User: The target is Integration host factor-like helix-two turn-helix domain-containing protein, from Actinomycetota bacterium.

Target sequence: MQNLFFKIDDARLIRQKRAEIKRDLKKGILTVQELFNKGSDKGIDYRKLISNMKLYEIIISLPDFGKVRTEKLMKKLNINYCKRLRGLGKNQERKFFQYFNIGSQINDSK

Starting nanobody, numbered sequentially: QVQLVESGGGLVQAGGSLRLSCAASGSISKFYRMGWYRQAPGKQRELVAAIARGDTKIYADSVKGRFTLSRDNAKNTVYLQMNSLKPEDTAVYYCNVQGAGSYWGQGTQVTVSS

Folding the sequences together gives this model.
């Protein structure tokens, strides 16, 4: 069976999933740590999905991060407000991950 | 700056109950989520239950209807009431608080025997 709306449905699905991520981050249903630990789900590669999102969009969606706090953090991290996740330099990505404890082994071996 | 004290784990027969508690202290005014994760041998750590903004409660599908999360705001403590326990609930249970950063307890063992 052919899906005549394959390309259109993919674009709408991507926009829908990104909107769901931002909403879930804002509500605290999804943490930023969980977001970066997501694998594939229902044929969607979440790592690829979020790589083309602006870092600004992700941070401003977090609880208690409004415009002022988000801009202050991005200035502290020396990251341009227009940068997408895939466009972060190695040092920028490290500082971002360190600030939010993303990917750390804080759940120690016990 | 955040300390988490977990308690309530132990050995219990299938069908039994346990109540876990996690008391948070220190600089806790900026947390928006508290809850429990678990990790069984050879498996990845998974969310069990959490309280997020607006007292929104989140449960893993595998524990819905059996586990109940509650909070005592005066004591900055969350409780996980675990009923109808199954052997597959056997794991180390970790308390987690989430704000700008993520903080974890040391873990408490829960073992459910047949």
């Amino acid at each position: 069976m052919q899906n005549l709306f394959f390309k259109i449905d993919d674009a709408r699905l991507i926009r829908q999933k990104r909107a769901e991520i931002k909403r879930d981050l804002k509500k605290g249903i999804l943490t930023v740590q969980e977001l970066f630990n997501k694998g594939s789900d229902k044929g969607i590669d979440y790592r690829k999905l979020i790589s083309n999102m602006k870092l600004y969009e992700i941070i401003i969606s977090l609880p208690d991060f409004g415009k002022v706090r988000t801009e202050k953090l991005m200035k502290k991290l020396n990251i341009n407000y227009c940068k997408r996740l895939r466009g972060l330099g190695k040092n920028q990505e490290r500082k971002f991950f360190q600030y939010f404890n993303i990917g750390s082994q804080i759940n120690d071996s016990k | 700056q955040v300390q988490l004290v977990e308690s309530g784990g132990g050995l219990v027969q299938a069908g039994g109950s346990l109540r876990l508690s996690c008391a948070a202290s220190g600089s806790i005014s900026k947390f928006y989520r508290m809850g429990w994760y678990r990790q069984a041998p050879g498996k990845q750590r998974e969310l069990v239950a959490a309280i997020a903004r607006g007292d929104t409660k989140i449960y893993a599908d595998s524990v819905k209807g059996r586990f109940t999360l509650s909070r005592d705001n005066a004591k900055n403590t969350v409780y996980l009431q675990m009923n109808s326990l199954k052997p597959e609930d056997t794991a180390v249970y970790y308390c987690n608080v989430q704000g700008a950063g993520s903080y974890w307890g040391q873990g408490t063992q829960v073992t459910v025997s047949s």

Advisor: All structures and binding effects here are model predictions, not experimental findings.

User: What do the binder substitutions Arg33→Ile and Ser102→Tyr do?

Advisor: Arg33 in CDR1 hydrogen-bonds to the target's Gly28 and Ile29 backbone and forms a salt bridge with Glu34; Ser102 in CDR3 contacts target Gln33 and Asn101. The modelled interaction gets weaker. No reliable pose emerges, perhaps partly because isoleucine cannot replace arginine's polar bonds.

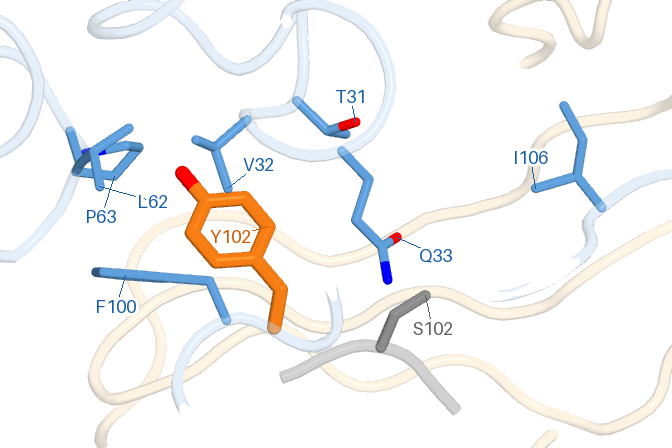
Ser102→Tyr near target Gln33 and Phe100, with the old side chain gray, the new one orange and target residues blue. Each close-up shows one of several predicted models, with close polar atoms joined by dashes; a bond that most other predictions lack is treated as absent in the text.

User: What about Tyr32→Trp with Gly101→Leu?

Advisor: Tyr32 rests against target Gly28 and Pro63, while Gly101 has no lasting partner. The prediction is essentially unchanged, so the starting design remains the template. Tryptophan keeps both contacts, suggesting another aromatic fits, and reaches target Thr31, which binder Gln98 releases.

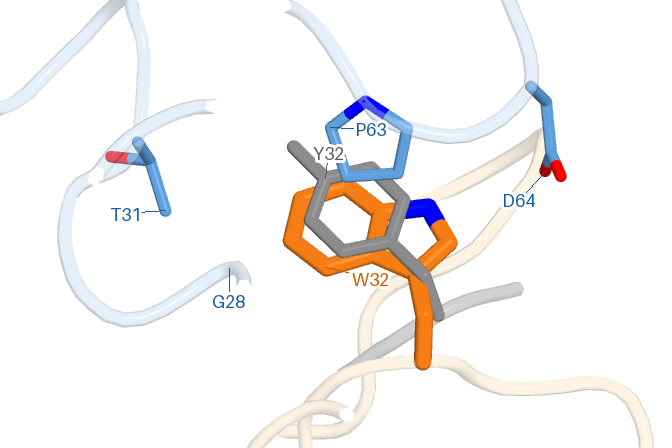
Tyr32→Trp beside target Gly28, Thr31 and Pro63.

User: And Tyr32→Glu with Ser102→Thr?

Advisor: Tyr32 lies on target Gly28 and Pro63, and Ser102 on target Gln33. This mutant comes out behind in the prediction and cannot be placed confidently. Glutamate may be unwelcome near target Asp64.

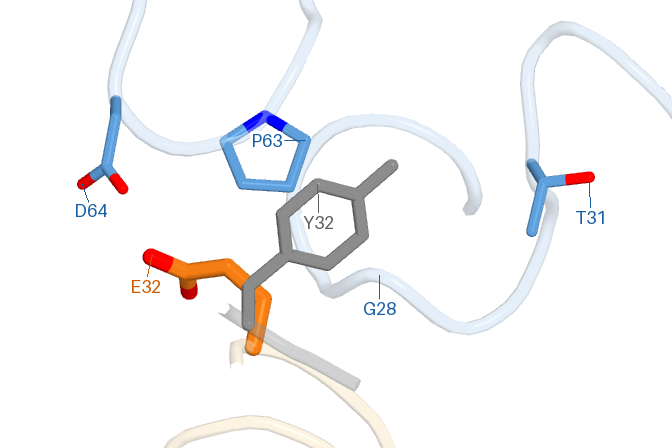
Tyr32→Glu near target Gly28, Pro63 and Asp64.

User: How do Tyr32→Val, Ala52→Gln and Ala100→Ile fare?

Advisor: Tyr32 and Ala52 both touch target Gly28, and Ala100 grazes target Tyr99 and Phe100. Predicted binding weakens. Without a dependable pose, lost ring packing and crowding at binder position 52 are only possibilities.

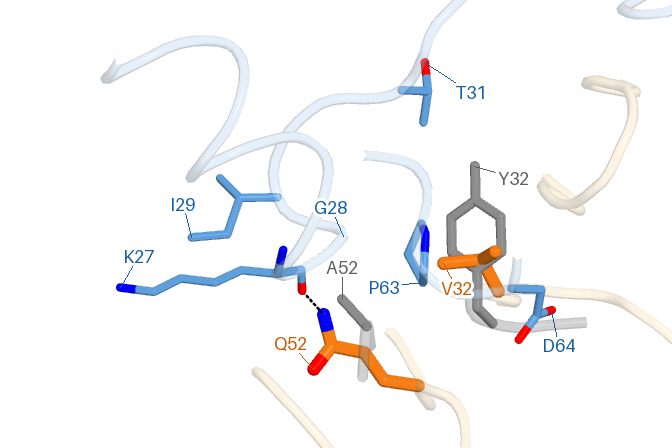
Ala52→Gln and Tyr32→Val around target Gly28, Ile29 and Pro63.

User: What about Arg33→Ile, Arg53→Glu and Gly101→Leu?

Advisor: The arginines pair with target Glu34 and Asp64, respectively; Gly101 has no steady partner. The modelled interaction gets weaker, and the pose is uncertain. Removing two positive charges that face acidic residues is a plausible cause.

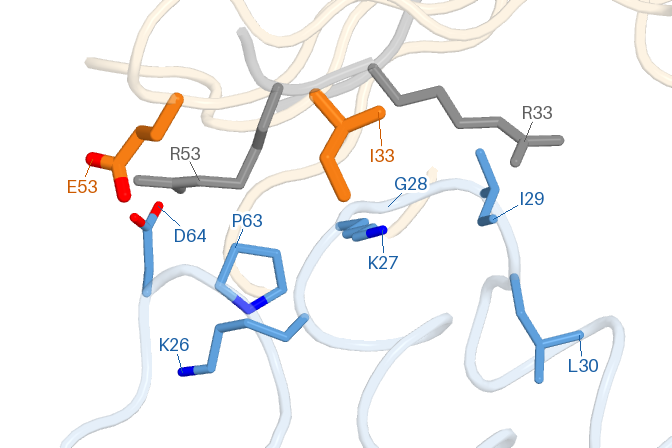
Arg53→Glu and Arg33→Ile near target Lys27, Ile29 and Asp64.

User: And Tyr32→Leu, Arg33→Ser and Ile58→Gln?

Advisor: The original residues all contact the target loop at Gly28 or Ile29. The mutant falls behind in the prediction, with no trustworthy placement. It probably gives up too much of its hold on that loop.

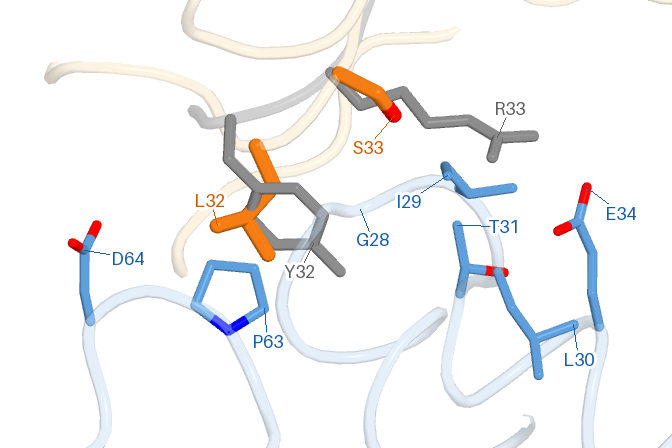
Arg33→Ser and Tyr32→Leu, overlaid on the template's pose, near target Gly28 and Glu34.

User: What happens with Gly99→Ser and Gly101→Leu?

Advisor: Neither CDR3 glycine touches the target consistently. The modelled interaction gets stronger, and this mutant becomes the template. Ser99 brushes target Asp64, and Leu101 target Tyr99. Elsewhere, binder Ala100 meets target Phe65, binder Arg45 meets target Gln105, and binder Arg53 trades its salt bridge for a hydrogen bond to target Lys26's backbone. Replacing flexible glycines may steady CDR3, though neither substitution can be credited alone.

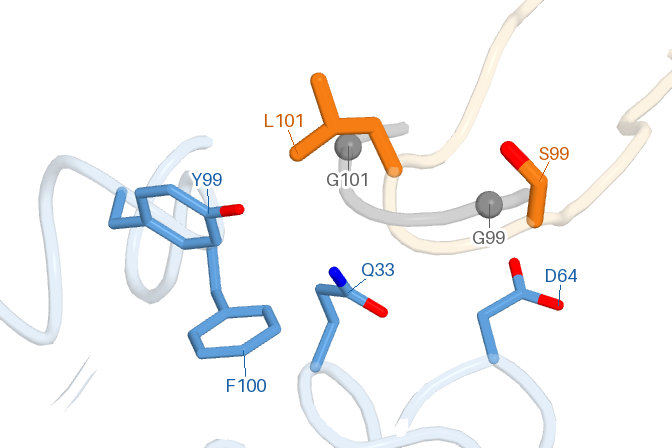
Gly101→Leu and Gly99→Ser near target Asp64, Tyr99 and Phe100.

User: What about Lys57→Leu with Ala100→Gly?

Advisor: Lys57 has no stable contact; Ala100 leans on target Phe65 and bonds through its backbone to target Asp64. The prediction comes out about level, and the template stays. Leu57 also lacks a partner, while Gly100 only skims the target, so alanine's contacts seem dispensable.

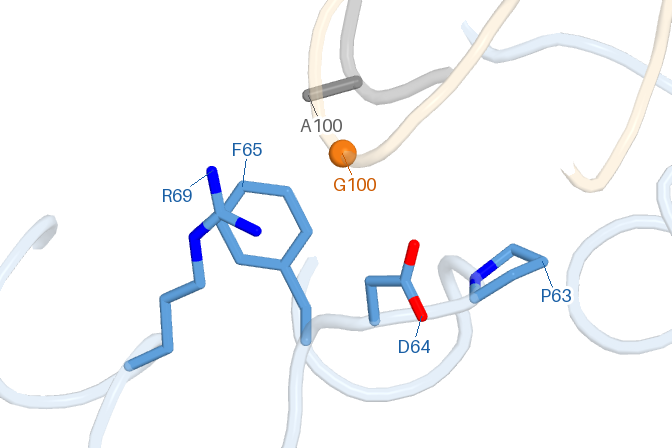
Ala100→Gly beside target Asp64, Phe65 and Arg69.

User: And Tyr32→Arg with Lys57→Leu?

Advisor: Tyr32 now touches target Gly28, Pro63 and Asp64, while Lys57 remains unengaged. The modelled interaction gets much weaker, leaving no convincing pose. Since Leu57 was tolerated in the previous mutant, replacing the aromatic ring is the likelier cause.

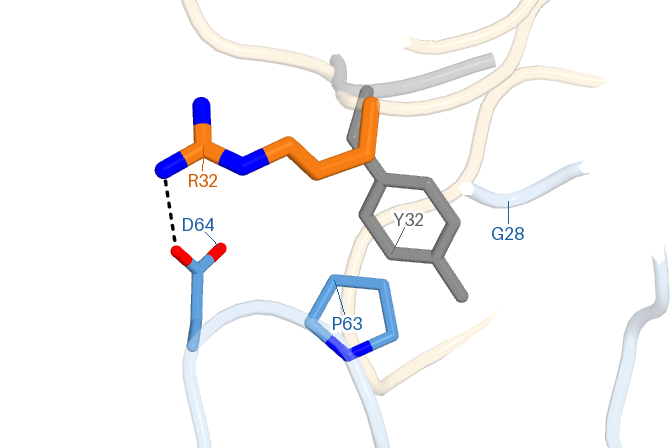
Tyr32→Arg near target Gly28, Pro63 and Asp64.

User: How do Lys57→Leu, Gln98→Asn and Ala100→Gly fare?

Advisor: Lys57 is unengaged, Gln98 touches target Thr31 and hydrogen-bonds to target Gln33, and Ala100 contacts target Asp64 and Phe65. This mutant comes out far ahead in the prediction, and all three substitutions enter the template.

Asn98 keeps glutamine's contacts, Gly100's backbone bonds to target Gln33, and Leu57 stays free. Binder Ser99 gains a backbone-to-backbone bond with target Asp64, although Tyr32 leaves target Gly28 and Arg53 leaves target Pro63. The other two substitutions were neutral together, so Asn98 makes the difference in this setting. Its shorter side chain may let CDR3 settle closer.

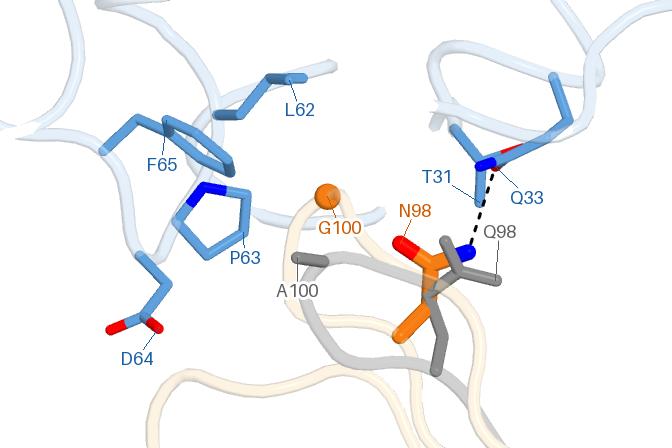
Ala100→Gly and Gln98→Asn near target Thr31, Gln33 and Asp64.

User: What about Phe31→Tyr, Arg53→Leu and Ser102→Gly?

Advisor: Arg53 lies against target Lys27, their backbones hydrogen-bonded; Phe31 and Ser102 just graze target Pro63 and Gln33. Predicted binding drops sharply, and no clear pose forms. Arg53 has the most contact to lose, but its role is not isolated.

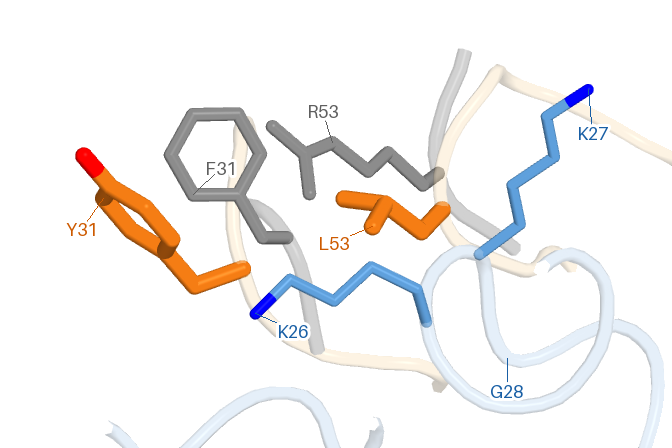
Arg53→Leu and Phe31→Tyr, overlaid on the template's pose, near target Lys26, Lys27 and Gly28.

User: And Arg33→Gln with Ser102→Tyr?

Advisor: Arg33 holds the target's loop backbone and Glu34, whereas Ser102 hardly reaches target Gln33. The mutant lands far behind in the prediction, without a reliable placement. Glutamine is shorter and neutral, so the missing salt bridge probably contributes.

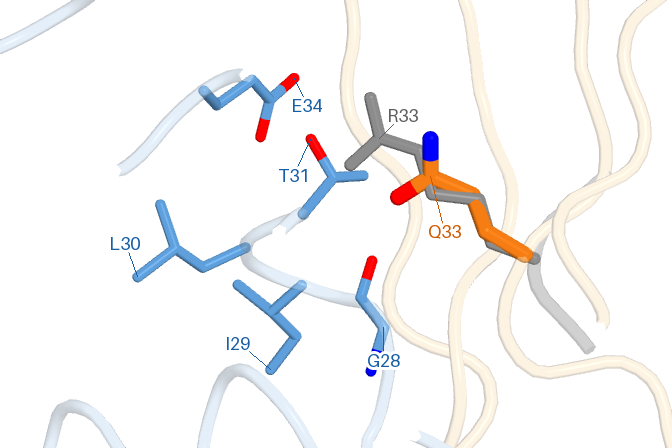
Arg33→Gln, overlaid on the template's pose, near target Gly28, Ile29 and Glu34.

User: What do Ile58→Asn, Ser99→Arg and Gly100→Phe do?

Advisor: The original residues contact target Ile29, Asp64 and Gln33, respectively. The modelled interaction gets far weaker. Arg99 forms a salt bridge with target Asp64, and the new phenylalanine meets target Asp64, Phe65 and Arg69. These gains apparently cannot offset losing two CDR3 backbone bonds and Ile58's hydrophobic contact.

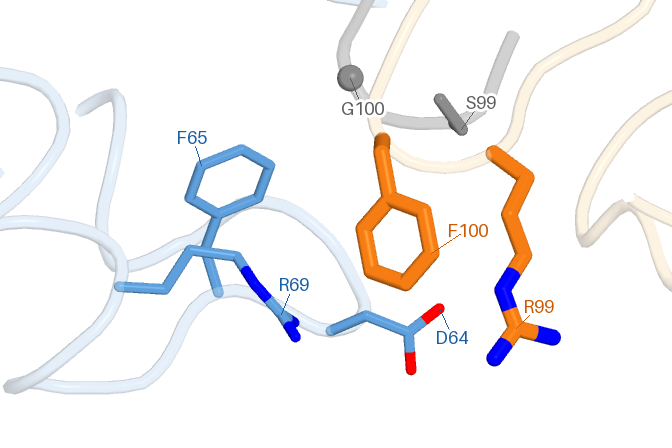
Gly100→Phe and Ser99→Arg near target Asp64, Phe65 and Arg69, with the template overlaid on the new pose.

User: What about Tyr32→Glu with Ile58→Met?

Advisor: Tyr32 hydrogen-bonds to target Asp64, and Ile58 sits against target Ile29. The pair comes out behind in the prediction. Methionine preserves its contact, but Glu32 touches only target Pro63, suggesting a cost from the lost bond and like-charge repulsion.

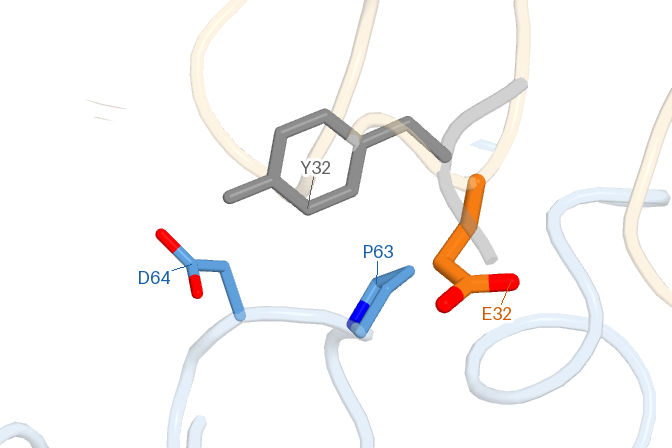
Tyr32→Glu beside target Pro63 and Asp64.

User: And Arg33→Thr with Ile58→Ser?

Advisor: Arg33 bonds to target Gly28, Ile29 and Glu34, and Ile58 touches that same Ile29. Modelled binding is much weaker. The pose shifts: Thr33 bonds to target Lys27's backbone, Ser58 still meets target Ile29, and binder Ala52 loses its packing and Arg53 its backbone bond. The smaller side chains seem unable to keep the loop in register.

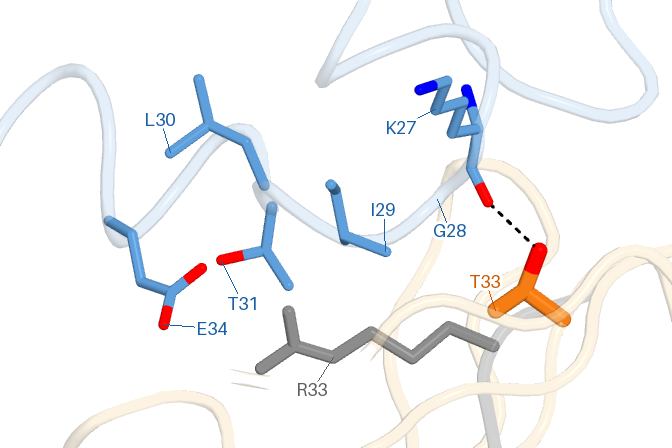
Arg33→Thr near target Lys27, Gly28 and Glu34.

User: How do Arg33→Lys and Ser99→Ala fare?

Advisor: Arg33 bridges target Gly28, Ile29 and Glu34, while Ser99 bonds to target Asp64. The modelled interaction weakens greatly. Lysine keeps the salt bridge and the bond to target Ile29 but misses Gly28, and Ala99 has no lasting contact. Charge alone may not replace arginine's branched hydrogen-bonding group, though either substitution could be responsible.

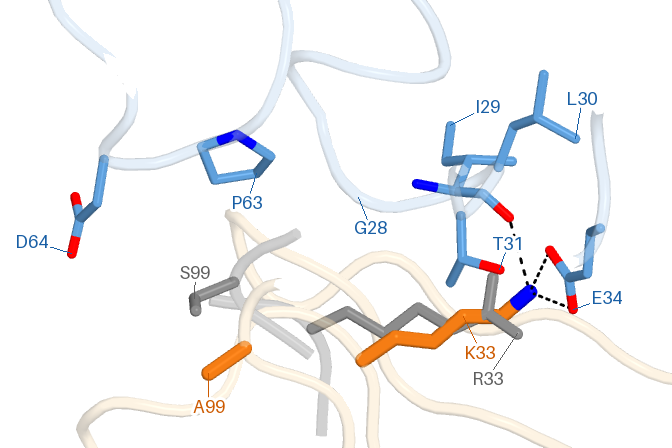
Arg33→Lys and Ser99→Ala near target Ile29, Glu34 and Asp64.

User: What about Arg33→Tyr with Leu101→Tyr?

Advisor: Arg33 grips the target's loop and Glu34; Leu101 now nestles against target Phe65, Tyr99 and Phe100. This mutant comes out far behind in the prediction, its pose unresolved. Losing arginine could explain that, so Tyr101 cannot be judged separately.

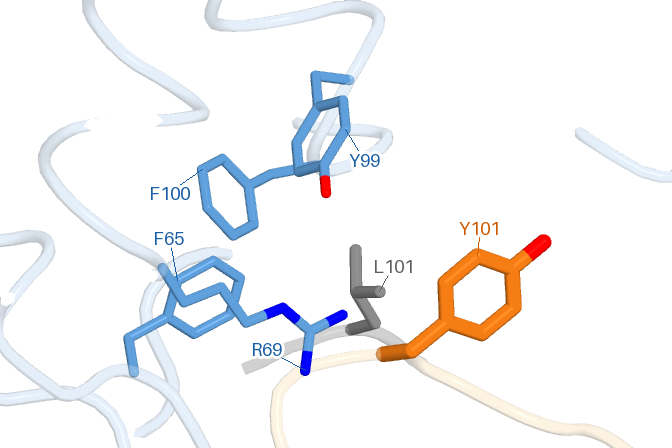
Leu101→Tyr, overlaid on the template's pose, near target Phe65, Tyr99 and Phe100.

User: And Tyr32→Glu with Gly100→Tyr?

Advisor: Tyr32 bonds to target Asp64, and Gly100's backbone to target Gln33. Predicted binding gets far weaker. Glu32 meets only target Pro63. Tyr100 keeps the backbone bond and adds contacts with target Phe65, Arg69 and Phe100, but Ser99 loses its bond to target Asp64 and Leu101 leaves target Tyr99. The bulky ring may displace its neighbours, compounding glutamate's likely cost.

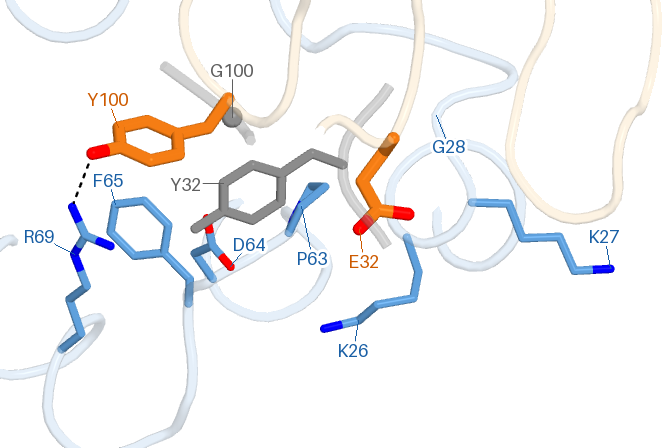
Gly100→Tyr and Tyr32→Glu near target Pro63, Phe65 and Arg69.

User: What happens with Phe31→Trp and Ser99→Ala?

Advisor: Phe31 grazes target Pro63, and Ser99 shares a backbone bond with target Asp64. The prediction barely moves, so the template stays. Trp31 remains peripheral, while Ala99 keeps the bond and touches target Pro63 and Asp64. Serine's hydroxyl thus seems unnecessary, which points to lysine as the main problem in the Arg33→Lys mutant.

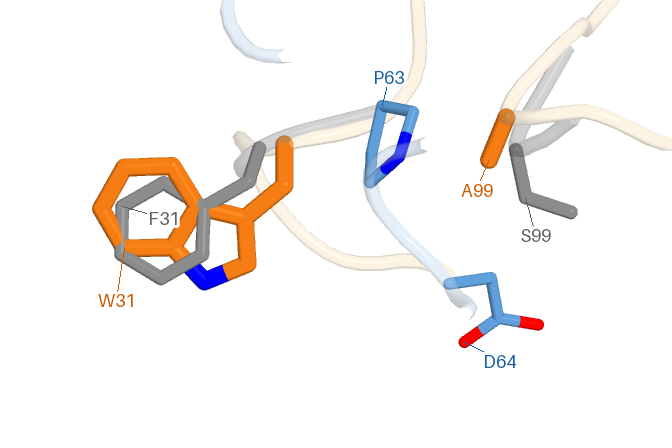
Ser99→Ala and Phe31→Trp beside target Pro63 and Asp64.

User: Which design is best overall, and what does this target want?

Advisor: The template carrying Lys57→Leu, Gln98→Asn, Gly99→Ser, Ala100→Gly and Gly101→Leu leads, far ahead of the start in the prediction, with a moderately confident interface.

Its sequence: QVQLVESGGGLVQAGGSLRLSCAASGSISKFYRMGWYRQAPGKQRELVAAIARGDTLIYADSVKGRFTLSRDNAKNTVYLQMNSLKPEDTAVYYCNVNSGLSYWGQGTQVTVSS

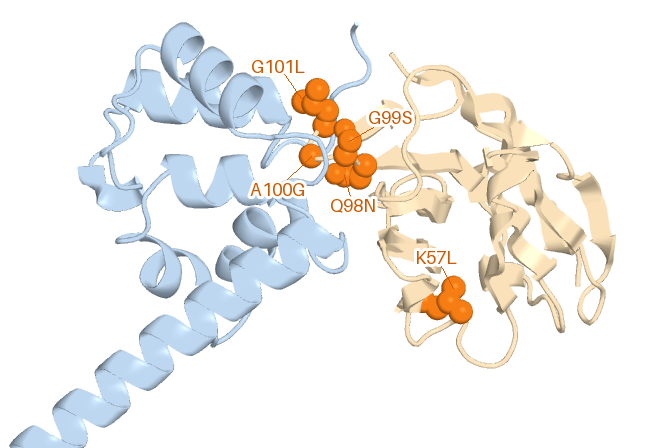
The final complex, with the target pale blue, the binder pale orange and side chains that differ from the start as orange spheres.

The predictions favor arginine at binder position 33, linking the target's Gly28 and Ile29 backbone with Glu34; every mutant replacing it falls behind, though always with other substitutions. They also favor an aromatic at 32, where tyrosine bonds to target Asp64. In CDR2, small Ala52, Thr56 and hydrophobic Ile58 cover target Ile29, while Arg53 holds target Lys27.

In CDR3, they favor asparagine at 98 against target Thr31 and Gln33, small residues at 99 and 100 whose backbones bond to target Asp64 and Gln33, and leucine at 101 on the target's aromatic patch of Phe65, Tyr99 and Phe100. Binder positions 31 and 57 appear more tolerant. The patterns to avoid are losing Arg33, placing a charge at 32, and adding bulk at 99 or 100, even when it brings new contacts.